# Stepwise edits to a minibinder against an EfeO-type cupredoxin-like protein

The target was an EfeO-type cupredoxin-like domain-containing protein from Acidimicrobiales.

Target sequence: MLAIAPIALLSACGGDEGPDVERSYDVELKVDDSGDEYKFVAVDEVPDFRVGDEVTFIVENTGNLNHDLQVQAPDGDVAGVAPAVAPGDTLEVTAFLGQVGIYRLNCLVDDHLTQHNMQTLIEVDPLIEE

Starting binder sequence: DEEEAEMEAIARRFIEIIAERLGLSEELAERWLARLAKRLRKLRNNRSAFKKFVQRFLRVVRYNKPFLSPEELEFFERKIEEILSN

Structure prediction before any mutation:
Amino acid sequence: MLAIAPIALLSACGGDEGPDVERSYDVELKVDDSGDEYKFVAVDEVPDFRVGDEVTFIVENTGNLNHDLQVQAPDGDVAGVAPAVAPGDTLEVTAFLGQVGIYRLNCLVDDHLTQHNMQTLIEVDPLIEE
Amino acid sequence: DEEEAEMEAIARRFIEIIAERLGLSEELAERWLARLAKRLRKLRNNRSAFKKFVQRFLRVVRYNKPFLSPEELEFFERKIEEILSN
């Protein structure tokens, strides 16, 4: 019954055409897990994060342990997440920054967040340039 | 300009509510408000750009509705839509 699949595809045209992305860019991160606290570390200076940004976080696992990345919005919802990668591998997470305030870049592998504070905070400014 | 002052007041109240609910520092909120005021002054005498700013701020309010009561969301939407209708 092949006709059912085309009908289902037609019904998928909802009103959600995605967010209004104002800017889109990459942010490169590395990992430092050499101490008691683990960190995501920016490779270069990043621009101010603003509402309307679509950011692709590119994480090179330069550490000794497996690491993942979850981007958590200020309301606690997950704005993006990728599975863990081994040392030497790279992961990517794309997130839309729609909420004002503090997003959390968390590593959820094992006890890295709870016991090693593997969380980096990013500040998202409500002002969007024209 | 009366509309610019009204928009600034609306945005100030929104930022103050969000900052309180998220526990953000007073310094951060004040920095955002200063940028807002400067931006609105640059839009003085540019009606088209001002309206685009206001439309966009309505989207920001809606993206952040999890931090607003239903009454607060209604207030912001109504006030901003009144500005857009002028």
């Amino acid at each position: 019954m092949l006709a059912i699949a085309p009908i289902a595809l037609l019904s998928a045209c909802g009103g959600d055409e995605g967010p209004d992305v104002e800017r889109s860019y990459d942010v490169e991160l590395k990992v430092d897990d050499s101490g008691d606290e683990y960190k995501f570390v920016a490779v270069d200076e990043v621009p101010d994060f603003r509402v309307g940004d679509e950011v692709t976080f590119i994480v090179e696992n330069t550490g000794n342990l497996n690491h993942d990345l979850q981007v958590q919005a200020p309301d606690g919802d997950v704005a993006g997440v990728a599975p863990a990668v081994a040392p030497g591998d790279t992961l990517e997470v794309t997130a839309f920054l729609g909420q004002v305030g503090i997003y959390r870049l968390n590593c959820l592998v094992d006890d890295h967040l709870t016991q090693h504070n593997m969380q980096t905070l990013i500040e998202v400014d409500p002002l969007i340039e024209e | 300009d009366e509309e610019e002052a009204e928009m600034e007041a609306i945005a100030r109240r929104f930022i103050e509510i969000i900052a309180e609910r998220l526990g953000l520092s007073e310094e951060l909120a004040e920095r955002w408000l200063a940028r807002l005021a400067k931006r609105l002054r640059k839009l003085r005498n540019n009606r088209s750009a001002f309206k685009k700013f206001v439309q966009r701020f309505l989207r920001v309010v809606r993206y952040n509705k999890p931090f607003l009561s239903p009454e607060e969301l209604e207030f912001f939407e109504r006030k901003i839509e009144e500005i857009l209708s002028n």

All structures and binding effects described here were computed, and confirming them would take experiments.

## Step 1: L to Q at position 22

In the binder's first helix, L22 rested against target P74. Replacing it with Q greatly improved predicted binding, and the variant became the parent. Q22 hydrogen-bonded to the backbone of target V100, probably supplying a polar anchor that leucine could not.

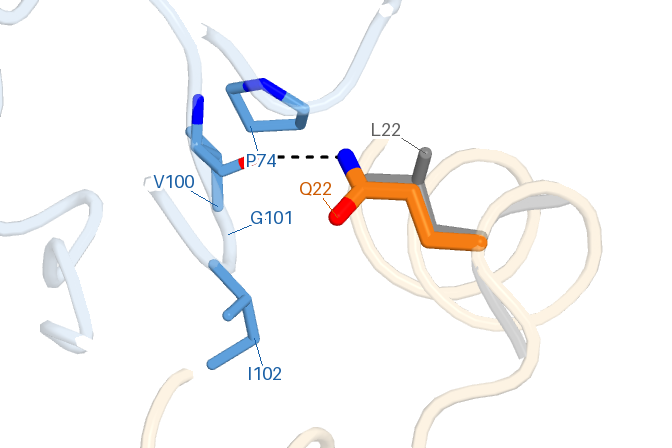
Binder L to Q at position 22 near target P74 and V100, with the old binder overlaid on the new pose (old side chain gray, new orange, target blue). Here and below, any dashes link polar atoms that lie close in one sampled model; the text follows the consensus of the predictions, so the two can differ.

## Step 2: K to V at position 65, F to Y at position 67

In helix 3, K65 had no stable target contact, while F67 lay against target P74 and D75. Predicted binding was sharply reduced. Y67 kept both contacts and hydrogen-bonded to the D75 backbone, and V65 stayed unengaged. Binder L36, R39 and R56 lost contacts elsewhere, so the added bond may have come with a poorer overall fit.

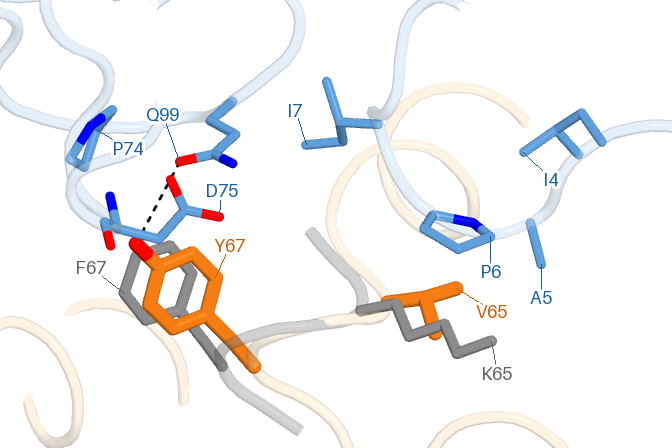
K to V at position 65 and F to Y at position 67, with target P74, D75 and Q99.

## Step 3: I to F at position 18, W to Y at position 32, P to F at position 70

Binder I18 touched target V100, and P70 made no lasting contact. W32, in helix 2, covered target V100, E123, D125 and P126 and hydrogen-bonded to E123. The three edits greatly reduced predicted binding, leaving no reliable pose. Losing the broad indole ring was a plausible cause, although it was not tested alone.

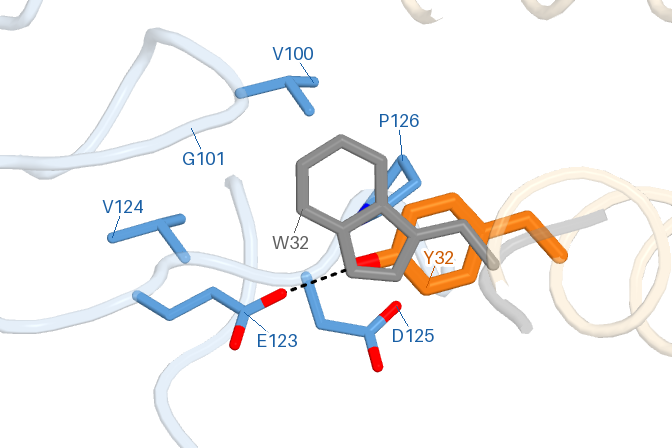
W to Y at position 32, with target V100, E123, D125 and P126.

## Step 4: Q to Y at position 22, R to K at position 39, R to Y at position 56

Binder Q22 bonded to the target V100 backbone. R39 touched target L127 and paired with E130, while R56 paired with target E22, touched I128 and bonded to the E129 backbone. Predicted binding was much reduced, and the binder adopted a different pose. Y22 now met target D68, V81 and L108, K39 paired with E92, and Y56 bonded to the T90 backbone. Removal of the glutamine anchor may have contributed to the move.

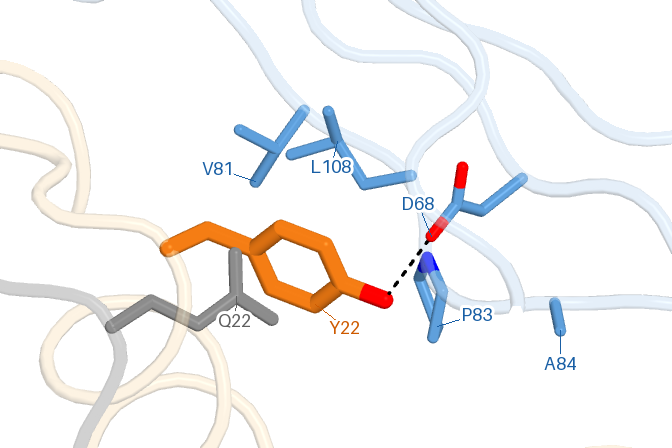
Q to Y at position 22 near target D68, V81 and L108, with the old binder overlaid on the new pose.

## Step 5: V to S at position 60, P to R at position 66

In helix 3, V60 contacted target V51 and I128, and P66 touched target D75. This pair reduced predicted binding. S60 kept I128 and bonded to the P126 backbone but left V51, while R66 formed salt bridges with D75 and D77. Such exposed charge pairs may not have repaid the lost nonpolar contact.

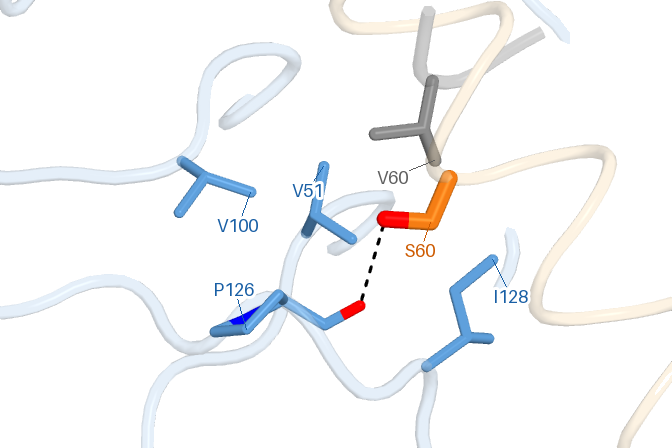
V to S at position 60, with target V51, P126 and I128.

## Step 6: R to M at position 31, L to S at position 43

Binder R31 formed a salt bridge with target E123, and L43 only grazed target E130. Predicted binding was essentially unchanged, and the parent was kept. Neither new residue held a target contact, suggesting that the E123 bridge was dispensable.

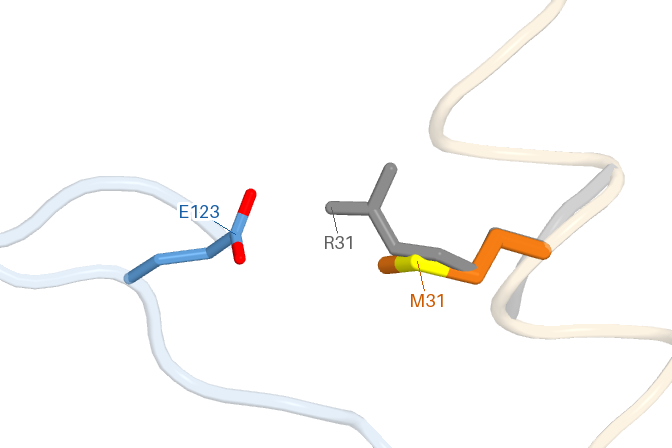
R to M at position 31, with target E123.

## Step 7: L to V at position 28, R to E at position 56, F to K at position 57

Binder L28 leaned on target E123, R56 engaged target E22, I128 and E129, and F57 touched I128. A large reduction in predicted binding followed, with no dependable pose. E56 could have been repelled by the nearby acids, and K57 placed a charge where a nonpolar ring had been.

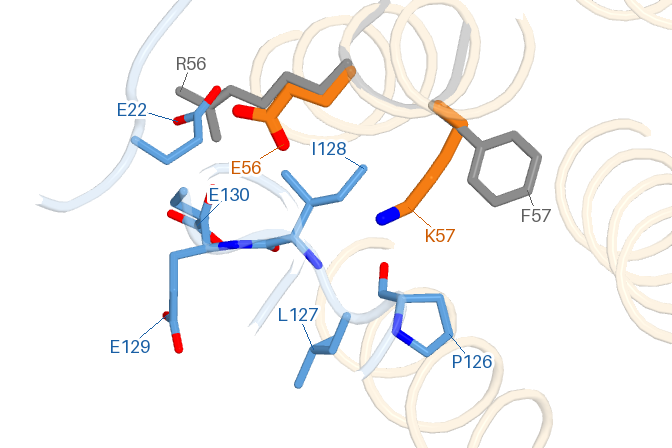
R to E at position 56 and F to K at position 57, overlaid on the parent's pose near target E22, I128 and E129.

## Step 8: R to F at position 56, N to D at position 64, F to A at position 67

Along helix 3, R56 paired with target E22, N64 bonded to the backbones of target G98 and V100, and F67 covered target P74 and D75. Predicted binding was severely reduced, and the binder could not be placed with confidence. Aspartate lacks asparagine's side-chain hydrogen-bond donor and alanine offers little surface, so several supports were probably lost together.

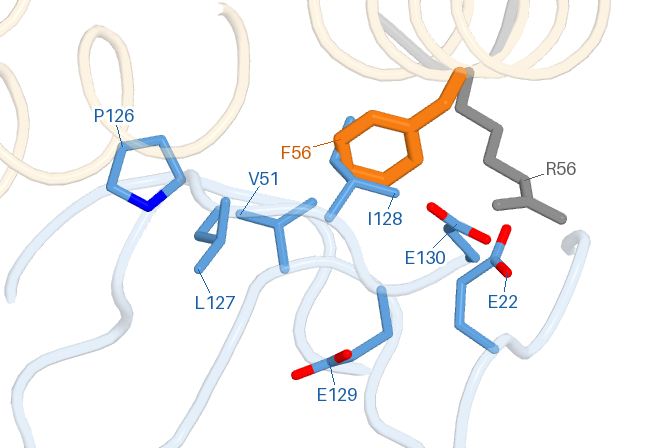
R to F at position 56, overlaid on the parent's pose near target E22, V51 and I128.

## Step 9: I to M at position 18, R to K at position 31, R to Y at position 56

Binder I18 touched target V100, R31 paired with target E123, and R56 reached target E22, I128 and E129. Together the edits improved predicted binding, giving a new parent. M18 and K31 preserved the old contacts. Y56 nestled among target E22, V51, L127 and I128 and bonded to the backbones of V51, P126 and I128, while binder F53 and F57 gained contact with L127. This suggested a good fit for a ring bearing a hydroxyl, but the edit was not isolated, and the same tyrosine had accompanied a large loss in step 4.

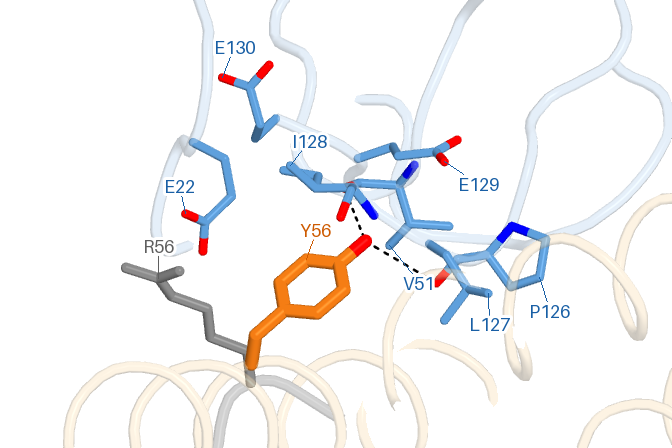
R to Y at position 56, with target E22, V51, P126, L127 and I128.

## Step 10: Q to M at position 22, R to Y at position 35, R to H at position 59

Binder Q22 bonded to the target V100 backbone. R35 bridged target D48 and D125, close to the like-charged R50, and R59 bridged target D20 and E22. These edits strongly reduced predicted binding and yielded no credible pose, probably because three polar anchors were replaced at once.

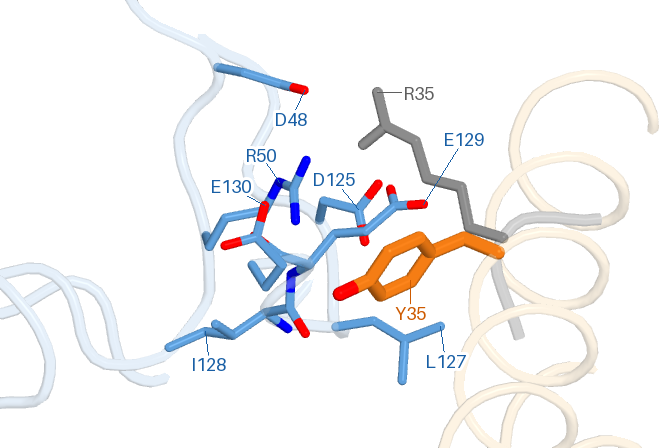
R to Y at position 35, overlaid on the parent's pose near target D48, R50 and D125.

## Step 11: K to R at position 38

In helix 2, K38 formed a salt bridge with target E129. The edit left predicted binding about the same and was not retained. R38 made no persistent contact, so this bridge apparently contributed little.

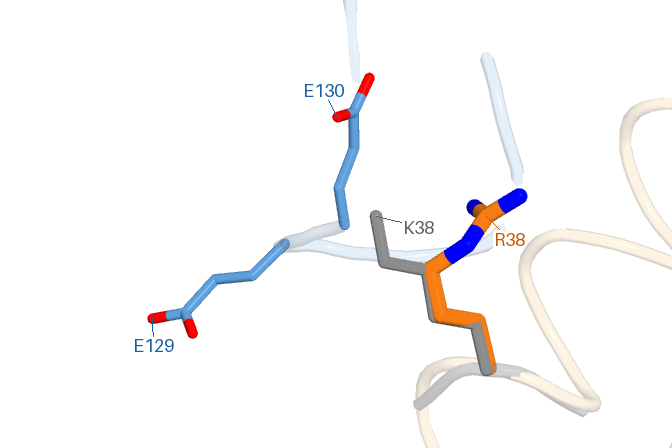
K to R at position 38, with target E129 and E130.

## Step 12: E to L at position 3, L to K at position 33, R to K at position 44

None of these binder residues, in helix 1, helix 2 and a loop respectively, consistently touched the target. Predicted binding was practically unaltered, so the parent stood. The replacements also stayed off the interface, which likely explained the tolerance.

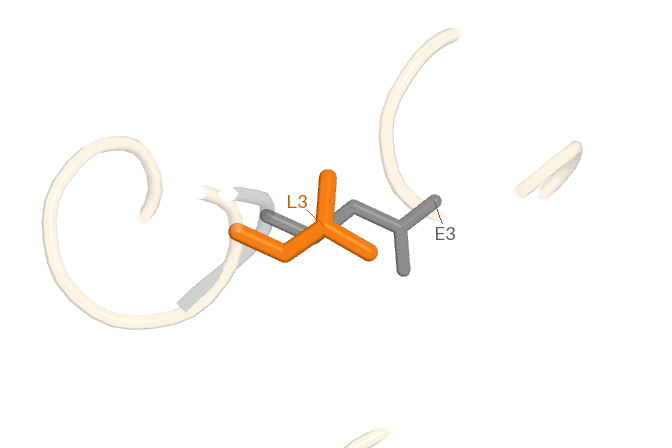
E to L at position 3, with no target residue near enough to draw.

## Step 13: R to L at position 35, F to H at position 57, V to L at position 60

Binder R35 paired with target D48 and D125, F57 touched target L127, and V60 touched target V51. Predicted binding was reduced by a wide margin. L35 lay against I128 and E129 instead, H57 disengaged, and L60 kept V51. Lost charge pairing and looser packing around L127 were both possible causes.

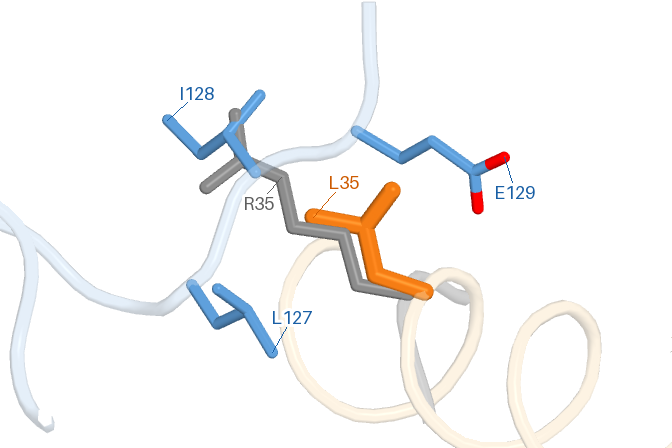
R to L at position 35 near target L127, I128 and E129, with the old binder overlaid on the new pose.

## Step 14: R to S at position 35, L to W at position 36

In helix 2, R35 bridged target D48 and D125, and L36 rested on target L127. The result was greatly reduced predicted binding and an uncertain pose. Serine could not replace the salt bridges, and tryptophan may have crowded L127.

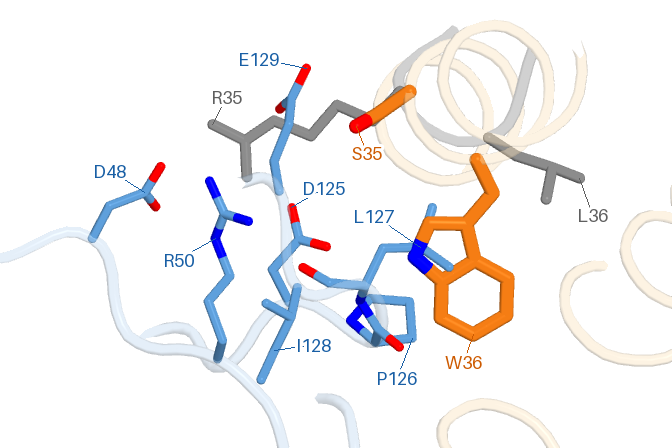
R to S at position 35 and L to W at position 36, overlaid on the parent's pose near target D48, D125 and L127.

## Step 15: E to A at position 74

Binder E74, in helix 4, had no regular target contact. With alanine there, predicted binding was effectively unchanged, and the edit was dropped. A74 was equally uninvolved, consistent with a position outside the interface.

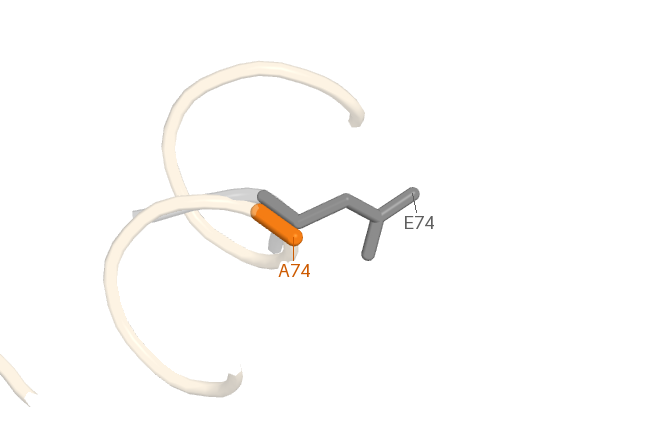
E to A at position 74, with no target residue within drawing range.

## Step 16: K to P at position 31, R to A at position 59

Binder K31 paired with target E123, and R59 with target D20 and E22. Predicted binding was heavily reduced. P31 lost contact, A59 touched only target P19, and binder R35 lost its bridge to D48. Since step 6 had tolerated losing the E123 bridge, likelier causes were the missing R59 charge or distortion of helix 2 by proline.

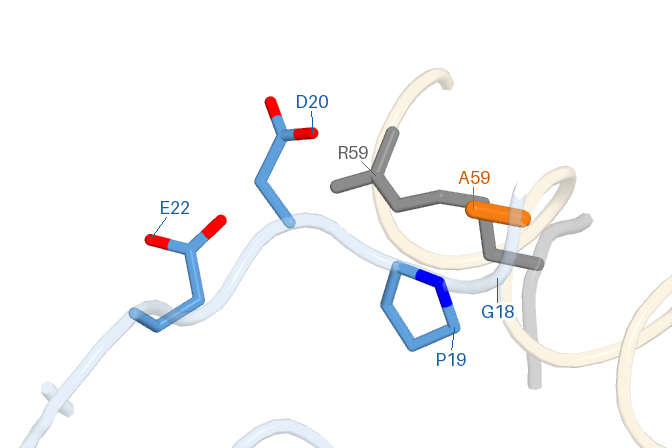
R to A at position 59, with target P19, D20 and E22.

## Step 17: A to K at position 29, R to L at position 39

In helix 2, A29 made no sustained target contact, and R39 only brushed target I128 and E130. Predicted binding was improved, and both edits were carried forward. K29 remained unengaged and L39 lightly touched I128 and E129, so the contacts did not explain the gain.

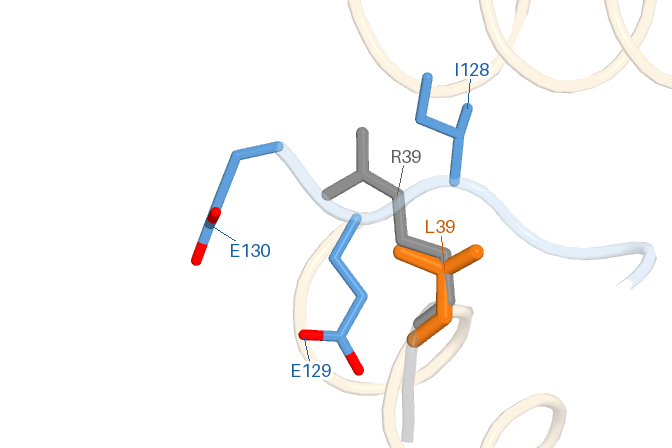
R to L at position 39, with target I128, E129 and E130.

## The final design and what the target favors

The best design came from step 17, with a confidently modelled interface and greatly improved predicted binding over the start. It carried M18, Q22, K29, K31, L39 and Y56.

Final binder sequence: DEEEAEMEAIARRFIEIMAERQGLSEELKEKWLARLAKLLRKLRNNRSAFKKFVQYFLRVVRYNKPFLSPEELEFFERKIEEILSN

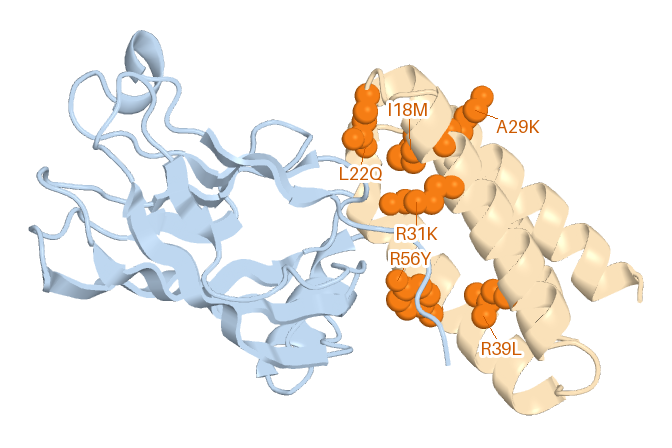
The final complex, with the target pale blue, the binder pale orange and side chains differing from the start as orange spheres.

The predictions favored a binder that combined backbone hydrogen bonds, nonpolar packing and positive charge on this acidic, loop-rich surface. The clearest preference, from a single edit, was for glutamine at binder position 22 to engage the target V100 backbone. Binder N64 bonded to the same loop, and Y63 to the backbone of target D20.

For packing, the favored design placed M18 and W32 on target V100, W32 also on P126, L36 and F53 on L127, V60 and Y63 on V51, and F67 on P74. Y56 joined packing with backbone bonds around V51 and P126. Binder R35 faced target D48 and D125, and R59 faced D20 and E22. Every variant replacing either arginine had much reduced predicted binding, though always alongside other edits.

The salt bridges from binder positions 31 and 38 appeared optional. With the same caution about combined edits, the predictions argued against removing the anchors at 22, 35, 59 and 64, shrinking the rings at 32 and 67, putting polar residues at 57 or 60, adding an acid at 56, or placing proline within helix 2.